The target is a polyketide cyclase from Sphingomonas: MRQLATTIDTRASVGEVWTILSDFAAYRNWHPLVAMHGEAVFNATLTIEPTALRPGPGNPMIPARVVWYVPVELIGWRLGIRRLLWIDETYRVIALADGAQVLHEVQFSGLLARPTQMLIRRRVMLYLERTDQALQDRLPKGEDPVAPASSLHGTSGESWRQVGRKRF

The starting binder is a nanobody (VHH): QVQLVESGGGLVQAGGTLKLSCAASGSIDSEQLYAWYRQAPGKQRELVASIFWSVNTYYADSVKGRFTISKDNAENTLYLRMNSLKPEDTAVYYCKAIVASDDTQKMYWGQGTQVTVSS

Co-folded model of the target and the binder:
């Protein structure tokens, strides 16, 4: 149990998924739990604003840094204190024959990784599931008959196609 | 600078086993993603398996339960153990590494190794 992860499948293209995931400024418009301040480029500093903790001033603004960035494949950011606790959140976008698969993961590292993960794993899984549902709701259905033929990211064969799923 | 050198490909009968290796020059293995891709004739390159932080593994559905990815950090070598091979596994297999530094993130590909599975 060293990582917490969810997977969704979508008929949207890898490019459509990437556009949503890499537009940090728009997260406030679709993400149920956070807003993001900063740009999606490697090594950029970010501020993560929890939007659902409580009304009023004083909600913590959480510093983070983009530590994973491969266009149309991987985006991720890190928060925490060096050596003590790092929490990385990543999205990996994988082409399917008629859409994309999104792997959404949270990884803990550092001295306090294991006790922290054990303490908050249920909250993290709920976060992943709610985020993935909101992402799924934001994505186009991908029913354009031309879209699969015009995709520049190709296909991975029909045996990998999966219906979107949730982990509880 | 990282170079990736694959080895271990070859011809094998269906049901057989192969173990691919990818030796990486360079030493940093934390905060790295390593992957195996394959490309069959007439098809696009596809992800087979990956390993993130030397522990977080992913497998394509077509290879789950048959293939195992691993990383030996002391030897800086990525492996793909392929069991129960099928003719549809015939492809050129490529090693990929994504390595981050303070200022840059770099992606490296190996030159590939041929795997041929005869019926």
């Amino acid at each position: 149990m060293r990582q917490l992860a969810t997977t969704i499948d979508t008929r949207a293209s890898v490019g459509e998924v990437w556009t949503i995931l890499s537009d940090f400024a728009a997260y406030r418009n679709w993400h149920p739990l956070v807003a993001m301040h900063g740009e999606a480029v490697f090594n950029a500093t970010l501020t993560i604003e929890p939007t659902a903790l409580r009304p009023g001033p004083g909600n913590p603004m959480i510093p983070a840094r983009v530590v994973w960035y491969v266009p149309v494949e991987l985006i991720g950011w890190r928060l925490g204190i060096r050596r003590l606790l790092w929490i990385d959140e990543t999205y990996r976008v994988i082409a399917l024959a008629d859409g994309a698969q999104v792997l959404h993961e949270v990884q803990f590292s550092g001295l306090l990784a294991r006790p922290t993960q054990m303490l908050i794993r249920r909250r993290v899984m709920l976060y992943l599931e709610r985020t993935d549902q909101a992402l799924q709701d934001r994505l186009p259905k991908g029913e354009d008959p031309v879209a699969p033929a015009s995709s520049l990211h190709g296909t991975s064969g029909e045996s990998w196609r999966q219906v979107g799923r949730k982990r509880f | 600078q990282v170079q990736l050198v694959e080895s271990g490909g070859g011809l094998v009968q269906a049901g057989g086993t192969l173990k691919l290796s990818c030796a990486a020059s360079g030493s940093i293995d934390s905060e790295q993603l390593y992957a195996w891709y394959r490309q069959a004739p007439g098809k696009q390159r596809e992800l087979v398996a990956s390993i993130f932080w030397s522990v977080n593994t992913y497998y394509a559905d077509s290879v789950k339960g048959r293939f195992t990815i691993s990383k030996d950090n002391a030897e800086n070598t990525l492996y793909l153990r392929m069991n129960s091979l099928k003719p549809e596994d015939t492809a050129v297999y490529y090693c990929k590494a994504i390595v981050a530094s303070d200022d840059t993130q770099k992606m490296y590909w190996g030159q590939g190794t041929q795997v041929t599975v005869s019926s």

The site lies mainly on the target's strands. It combines aromatic and aliphatic side chains (Trp68, Tyr69, Val70, Ile94, Leu103 and the loop residue Phe42) with polar and charged ones (Gln3, Glu73, Arg78, Arg92, Gln101, Glu105, Gln107). The nanobody meets it with all three CDRs and part of its framework. Residues are numbered sequentially along each chain, not by an antibody scheme.

All structures and binding outcomes here come from computation, and none has been measured. Each variant is built on and compared with the reference, the best design up to that point, beginning with the starting nanobody.

With N56K+Y58F+Q105V, predicted binding is much weaker. In the reference, binder Asn56 hydrogen-bonds to target Gln3 and Gln107, binder Tyr58 to target Gln101, and binder Gln105 to the backbone of target Tyr69. The substitutions remove or alter all these polar groups. The variant cannot be placed reliably on the target, and no single change can be blamed.

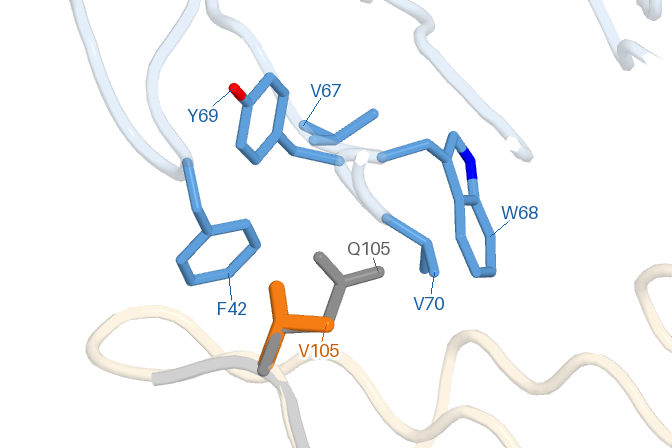
Q105V laid onto the reference pose near target Phe42, Trp68 and Tyr69, with the old side chain gray, the new one orange and target residues blue. Each close-up shows one of several predicted models, with close polar atoms joined by dashes; the discussion ignores those that don't recur across predictions.

T104S leaves predicted binding about the same, and the reference stays. Threonine and serine at this CDR3 position both only graze target Phe42. The pose shifts, letting binder Leu33 pack on target Trp68 and binder Tyr37 hydrogen-bond to target Arg92, but with no net benefit.

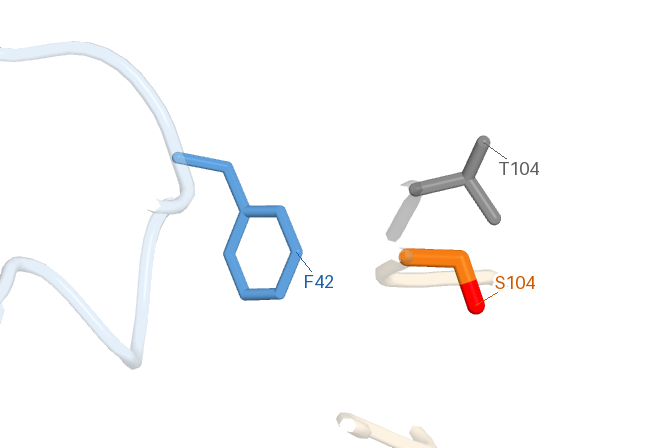
T104S beside target Phe42.

S50R+I98T+D102G comes out far behind in the prediction. Binder Ser50 normally hydrogen-bonds to target Arg92, Ile98 packs against target Val70, and Asp102 brushes target Asn43. An arginine at 50 might crowd and repel Arg92, while threonine at 98 offers less nonpolar surface. Without a dependable pose for the variant, both ideas remain inferences.

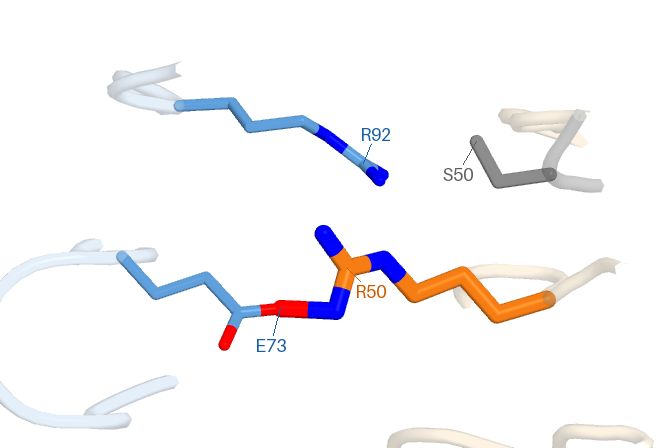
S50R with target Glu73 and Arg92.

N56L is predicted to impair binding severely, and it yields no convincing complex. Leucine is close to asparagine in size, but it cannot make the CDR2 amide's hydrogen bonds to target Gln3 and Gln107. This polar patch probably has little use for a purely hydrophobic side chain.

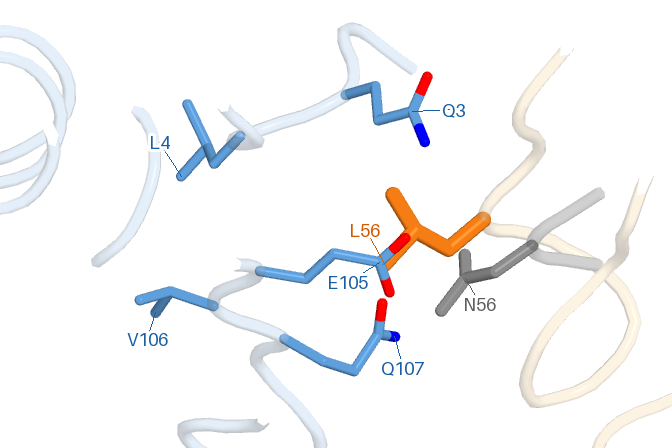
N56L among target Gln3, Glu105 and Gln107.

Q105L is predicted to improve binding and becomes the reference. This CDR3 residue gives up its hydrogen bond to the backbone of target Tyr69, keeps its packing on Phe42 and Tyr69, and now also reaches Trp68. Among these aromatic rings, leucine's nonpolar surface seems to be worth more than glutamine's hydrogen bond.

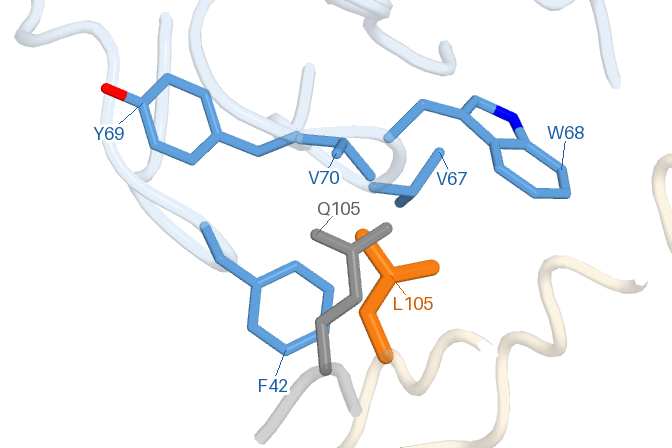
Q105L with target Phe42, Trp68 and Tyr69.

A100S comes out ahead in the prediction and is carried forward. Alanine at this CDR3 position packs on target Trp68. Serine keeps that contact and adds a hydrogen bond to the backbone of target Val67. The likely gain is a hydroxyl that finds a partner while demanding very little extra room.

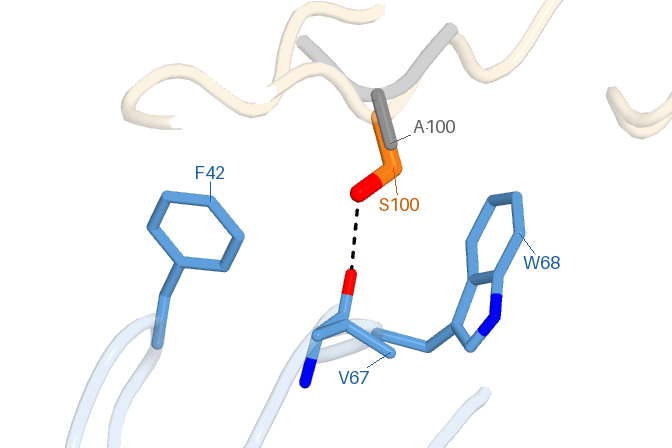
A100S beside target Val67 and Trp68.

For E31D+Q32Y+F52W, predicted binding is far weaker. In the reference, CDR1 residues Glu31 and Gln32 sit at the fringe of target Trp68, while Phe52 in CDR2 packs on target Trp68 and Thr90. The variant has no reliable pose, so the contacts cannot show which change, or which combination, is responsible.

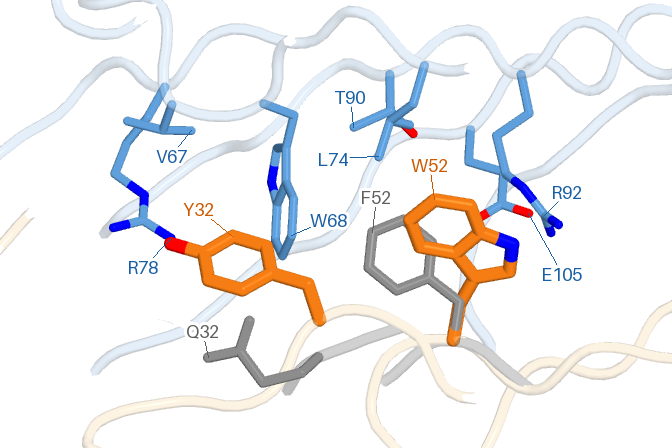
F52W and Q32Y laid onto the reference pose, near target Trp68, Thr90 and Glu105.

E31D+N56S is predicted to bind better and becomes the reference. Binder residue 31 still skims target Trp68, though no longer Ser109. Asn56, which in the outgoing reference hydrogen-bonds to target Gln3 and Glu105, gives way to a serine that keeps both bonds but no longer packs on Glu105. A small polar residue seems to suit position 56, although the benefit cannot be divided between the two substitutions.

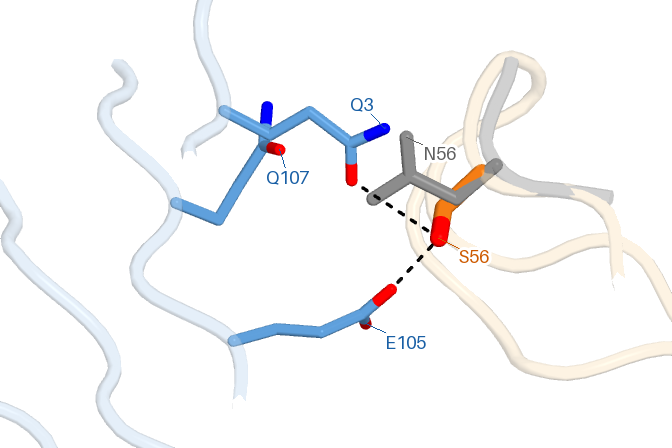
N56S with target Gln3, Glu105 and Gln107.

Y58F is predicted to be harmful, so the tyrosine stays. Either ring at this CDR2 position packs on target Ile94, Gln101 and Leu103, but only tyrosine can hydrogen-bond to Gln101. Because the packing is preserved, the lost hydroxyl is the likely cost in this setting.

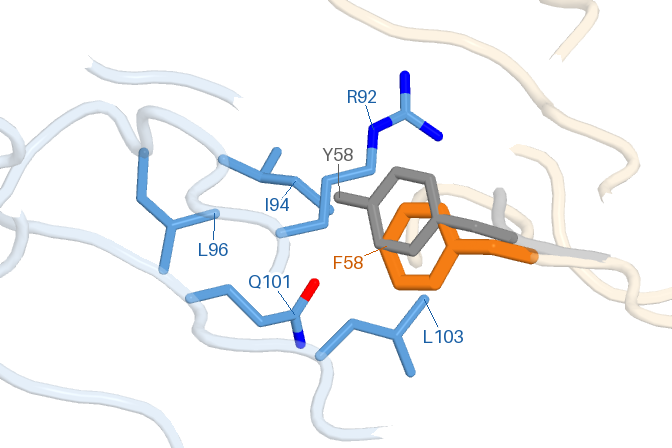
Y58F against target Ile94, Gln101 and Leu103.

S54T comes out behind in the prediction and is set aside. Neither serine nor threonine at this CDR2 position holds a lasting contact with the target here, so the contacts do not explain the loss.

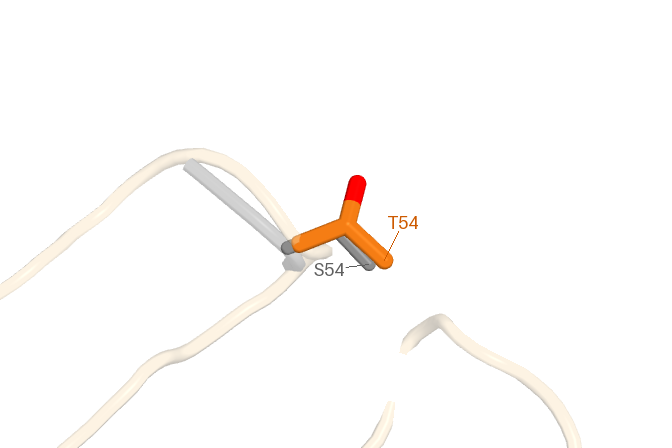
S54T, with no target residue close enough to be drawn.

D31V+V55W is predicted to bind much worse, with no trustworthy placement on the target. Binder Asp31 had only light contact with target Trp68, and binder Val55 with target Met1 and Gln3. Removing a charge from CDR1 or adding a bulky ring to CDR2 could each be disruptive, but this pair does not separate them.

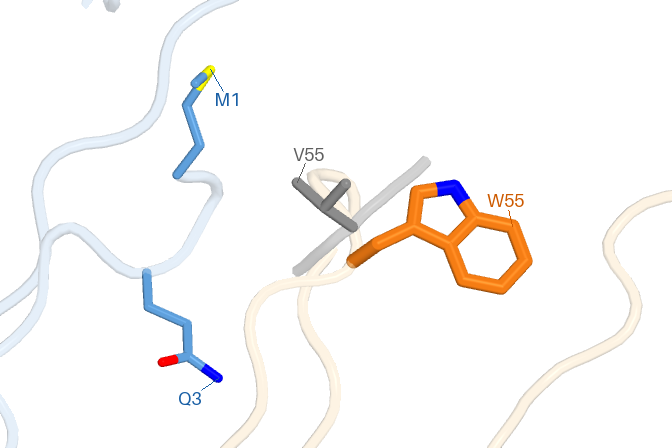
V55W near target Met1 and Gln3.

S56H+Y58F+S100D also falls far behind in the prediction and gives no clear pose. It alters binder residues that hydrogen-bond to target Gln3 and Glu105 (Ser56), Gln101 (Tyr58) and the Val67 backbone (Ser100). Y58F is already unfavorable alone. A larger ring at 56, or a carboxylate against target Trp68, may add to the damage.

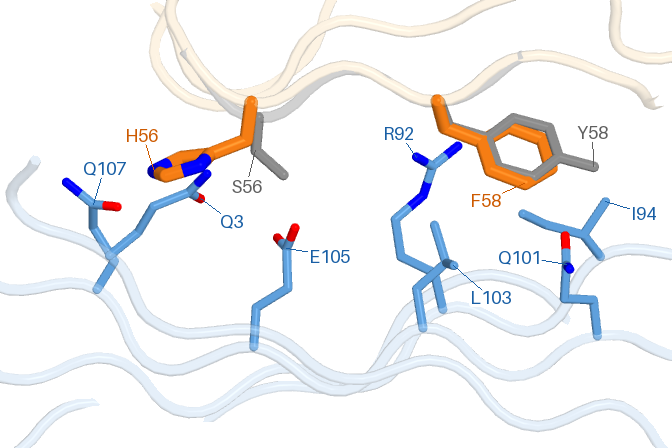
Y58F and S56H laid onto the reference pose, with target Gln3, Gln101, Leu103 and Glu105.

Q32Y+F52W+S54T+Y58F gives stronger predicted binding and becomes the reference. Binder Trp52 keeps the old phenylalanine's packing on target Trp68 and Thr90, extends to Glu105 and Gln107, and hydrogen-bonds to Glu105, presumably through its indole NH. Binder Thr54 now hydrogen-bonds to target Gln107. Phe58 holds on to target Ile94 and Leu103 but loses Gln101, and Tyr32 remains at the edge of target Trp68.

Unchanged binder residues adjust too: Asp31 packs on target Trp68, Trp53 trades target Gln107 for Ser109, and Ser56 loses its bond to target Glu105. Every one of the four substitutions has appeared in a losing variant, so the predicted gain belongs to the combination, perhaps because CDR2 settles differently as a whole.

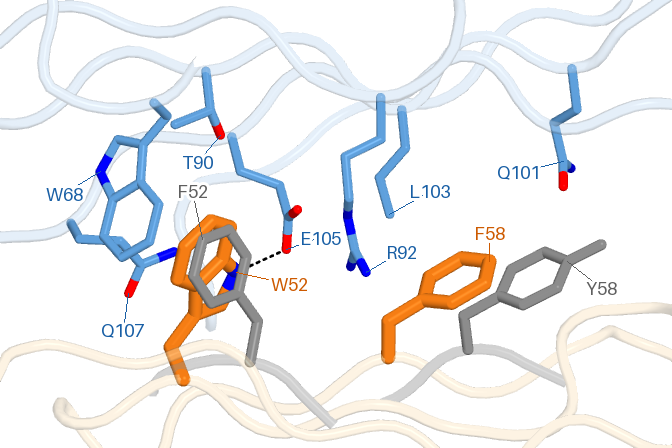
F52W and Y58F with target Trp68, Thr90, Leu103, Glu105 and Gln107.

V55D is predicted to be very harmful, and the variant cannot be placed with confidence. Val55 in CDR2 has no persistent target contact in the reference, so no lost interaction accounts for the result.

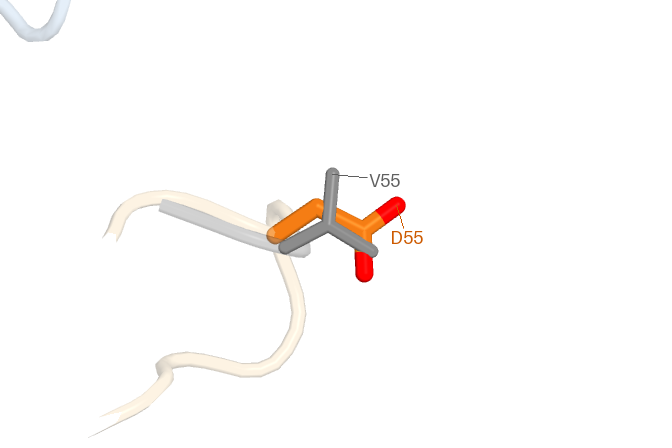
V55D laid onto the reference pose, with no target residue close enough to be drawn.

S30G+Y34L+V55D is predicted to be helpful, and all three substitutions are kept. None of these binder positions holds a steady contact with the target, before or after. The gains lie elsewhere: binder Tyr37 hydrogen-bonds to target Glu73, Trp52 reaches target Leu74, and Trp53 regains target Gln107. Since V55D alone fares so poorly, one or both CDR1 changes presumably act indirectly, perhaps by altering how the loops sit.

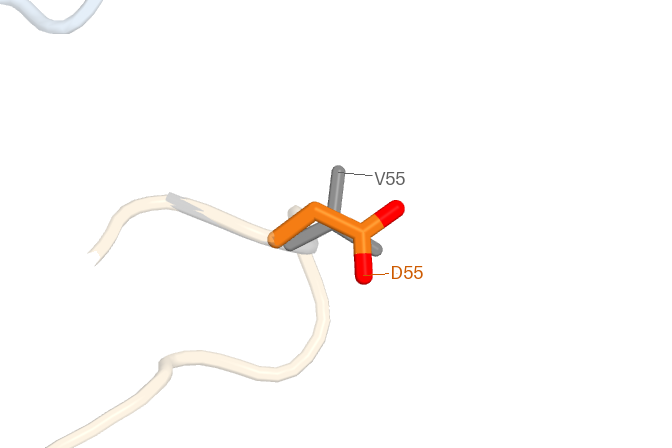
V55D, with no target residue near enough to be shown.

With W52I+W53G+S56Y+F58Y, predicted binding is much weaker. Binder Ile52 still packs on target Trp68 and Gln107 but loses Leu74, Thr90 and Glu105. Gly53 gives up all of the tryptophan's packing on target Trp68, Asp88, Gln107 and Ser109. Binder Thr54 also loses its bond to target Gln107, and Ile98 its contact with target Leu74.

There are gains as well. Binder Tyr56 packs on target Arg2, Gln3, Glu105 and Gln107 and hydrogen-bonds to the Phe108 backbone, while Tyr58 restores the bond to target Gln101. These do not compensate, which suggests that the CDR2 tryptophans are hard to replace, although neither is tested alone.

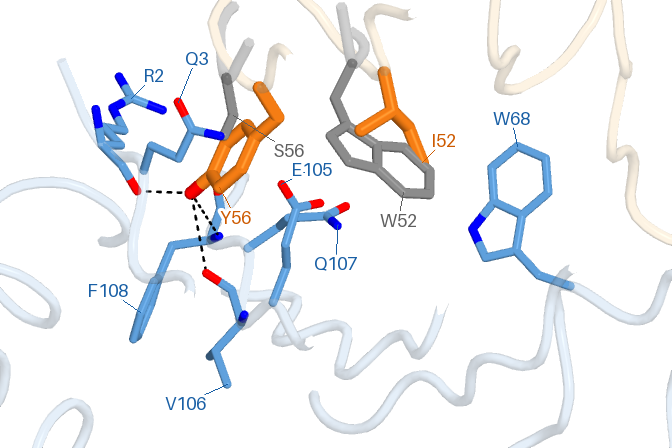
W52I and S56Y with target Arg2, Gln3, Trp68, Glu105, Gln107 and Phe108.

Y32W+T57I+S100A+T104R is predicted to be harmless but no better, so the reference stands. Binder residues 32 and 104 remain peripheral, grazing target Trp68 and Phe42 respectively. Ile57 loses threonine's side-chain hydrogen bond to target Gln3 but keeps the backbone one. Ala100 still packs on target Trp68, without the bond to Val67. Either those lost bonds matter little in this setting or the other changes offset them.

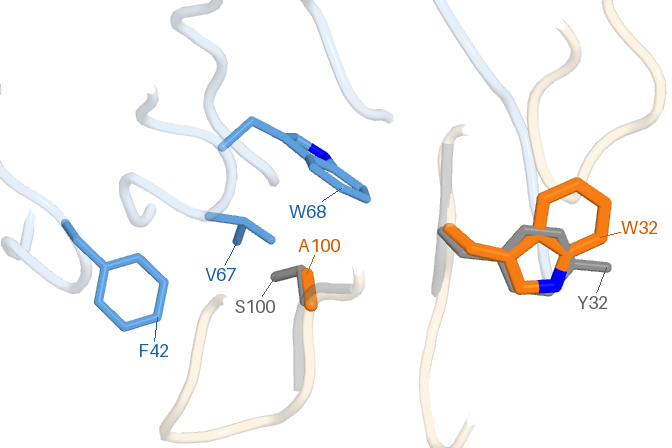
S100A and Y32W near target Phe42, Val67 and Trp68.

D31E+W53N+T54N+L105Q is predicted to bind worse and is not adopted. Binder Glu31 packs on target Trp68 but lacks aspartate's salt bridge to Arg78. Asn53 holds none of the tryptophan's contacts, whereas Asn54 preserves the bond to target Gln107. Binder Gln105 regains the Tyr69 backbone bond at the expense of packing on Trp68, reversing an earlier favorable exchange. Binder Trp52 and Ile98 also lose target Leu74. Thinner packing around Trp68 is a plausible cause, though no substitution is isolated.

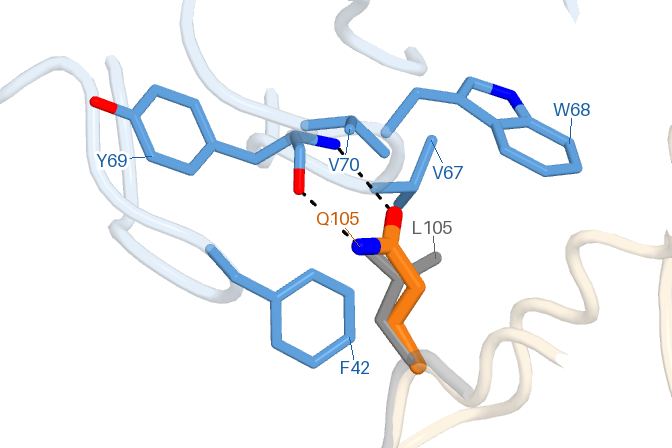
L105Q with target Phe42, Trp68 and Tyr69.

The best design overall is the one reached with S30G+Y34L+V55D. Relative to the start, it carries S30G+E31D+Q32Y+Y34L+F52W+S54T+V55D+N56S+Y58F+A100S+Q105L. It is predicted to bind far better than the starting nanobody, and its interface is modelled with confidence.

Its sequence is: QVQLVESGGGLVQAGGTLKLSCAASGSIDGDYLLAWYRQAPGKQRELVASIWWTDSTFYADSVKGRFTISKDNAENTLYLRMNSLKPEDTAVYYCKAIVSSDDTLKMYWGQGTQVTVSS

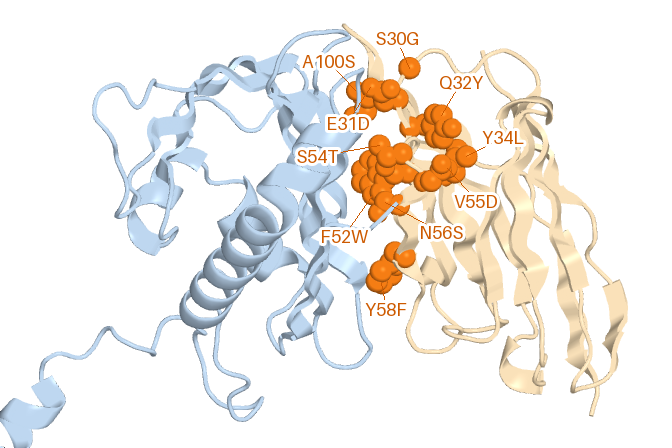
The final complex, with the target pale blue, the binder pale orange and side chains that differ from the start shown as orange spheres.

The predictions favor a binder that surrounds target Trp68. Large aromatics at binder positions 52 and 53 pack on it from CDR2, Ile98 and Leu105 add aliphatic surface from CDR3, and a small residue fits at 100. Leucine at 105 and serine at 100 are each predicted to help on their own, although alanine at 100 is tolerated in combination. An aromatic ring at 58 covers target Ile94 and Leu103, with framework Leu47 alongside. Tyrosine is preferred at 58 when only that position changes, but phenylalanine serves in the remodelled CDR2.

Around this packing, the best model pairs opposite charges: binder Asp31 with target Arg78, Lys96 with target Glu73, and Asp102 with target Arg82. Binder Ser50, Thr54 and Thr57 hydrogen-bond to target Arg92, Gln107 and Gln3 respectively, and a small polar residue is favored at 56.

The predictions argue against leucine at 56 and, less directly because other changes came along, against bulky residues there, arginine at 50, aspartate at 100 and loss of the tryptophan at 53. They also favor checking substitutions in combination, since those at 54, 55 and 58 that weaken predicted binding alone all appear in the best design.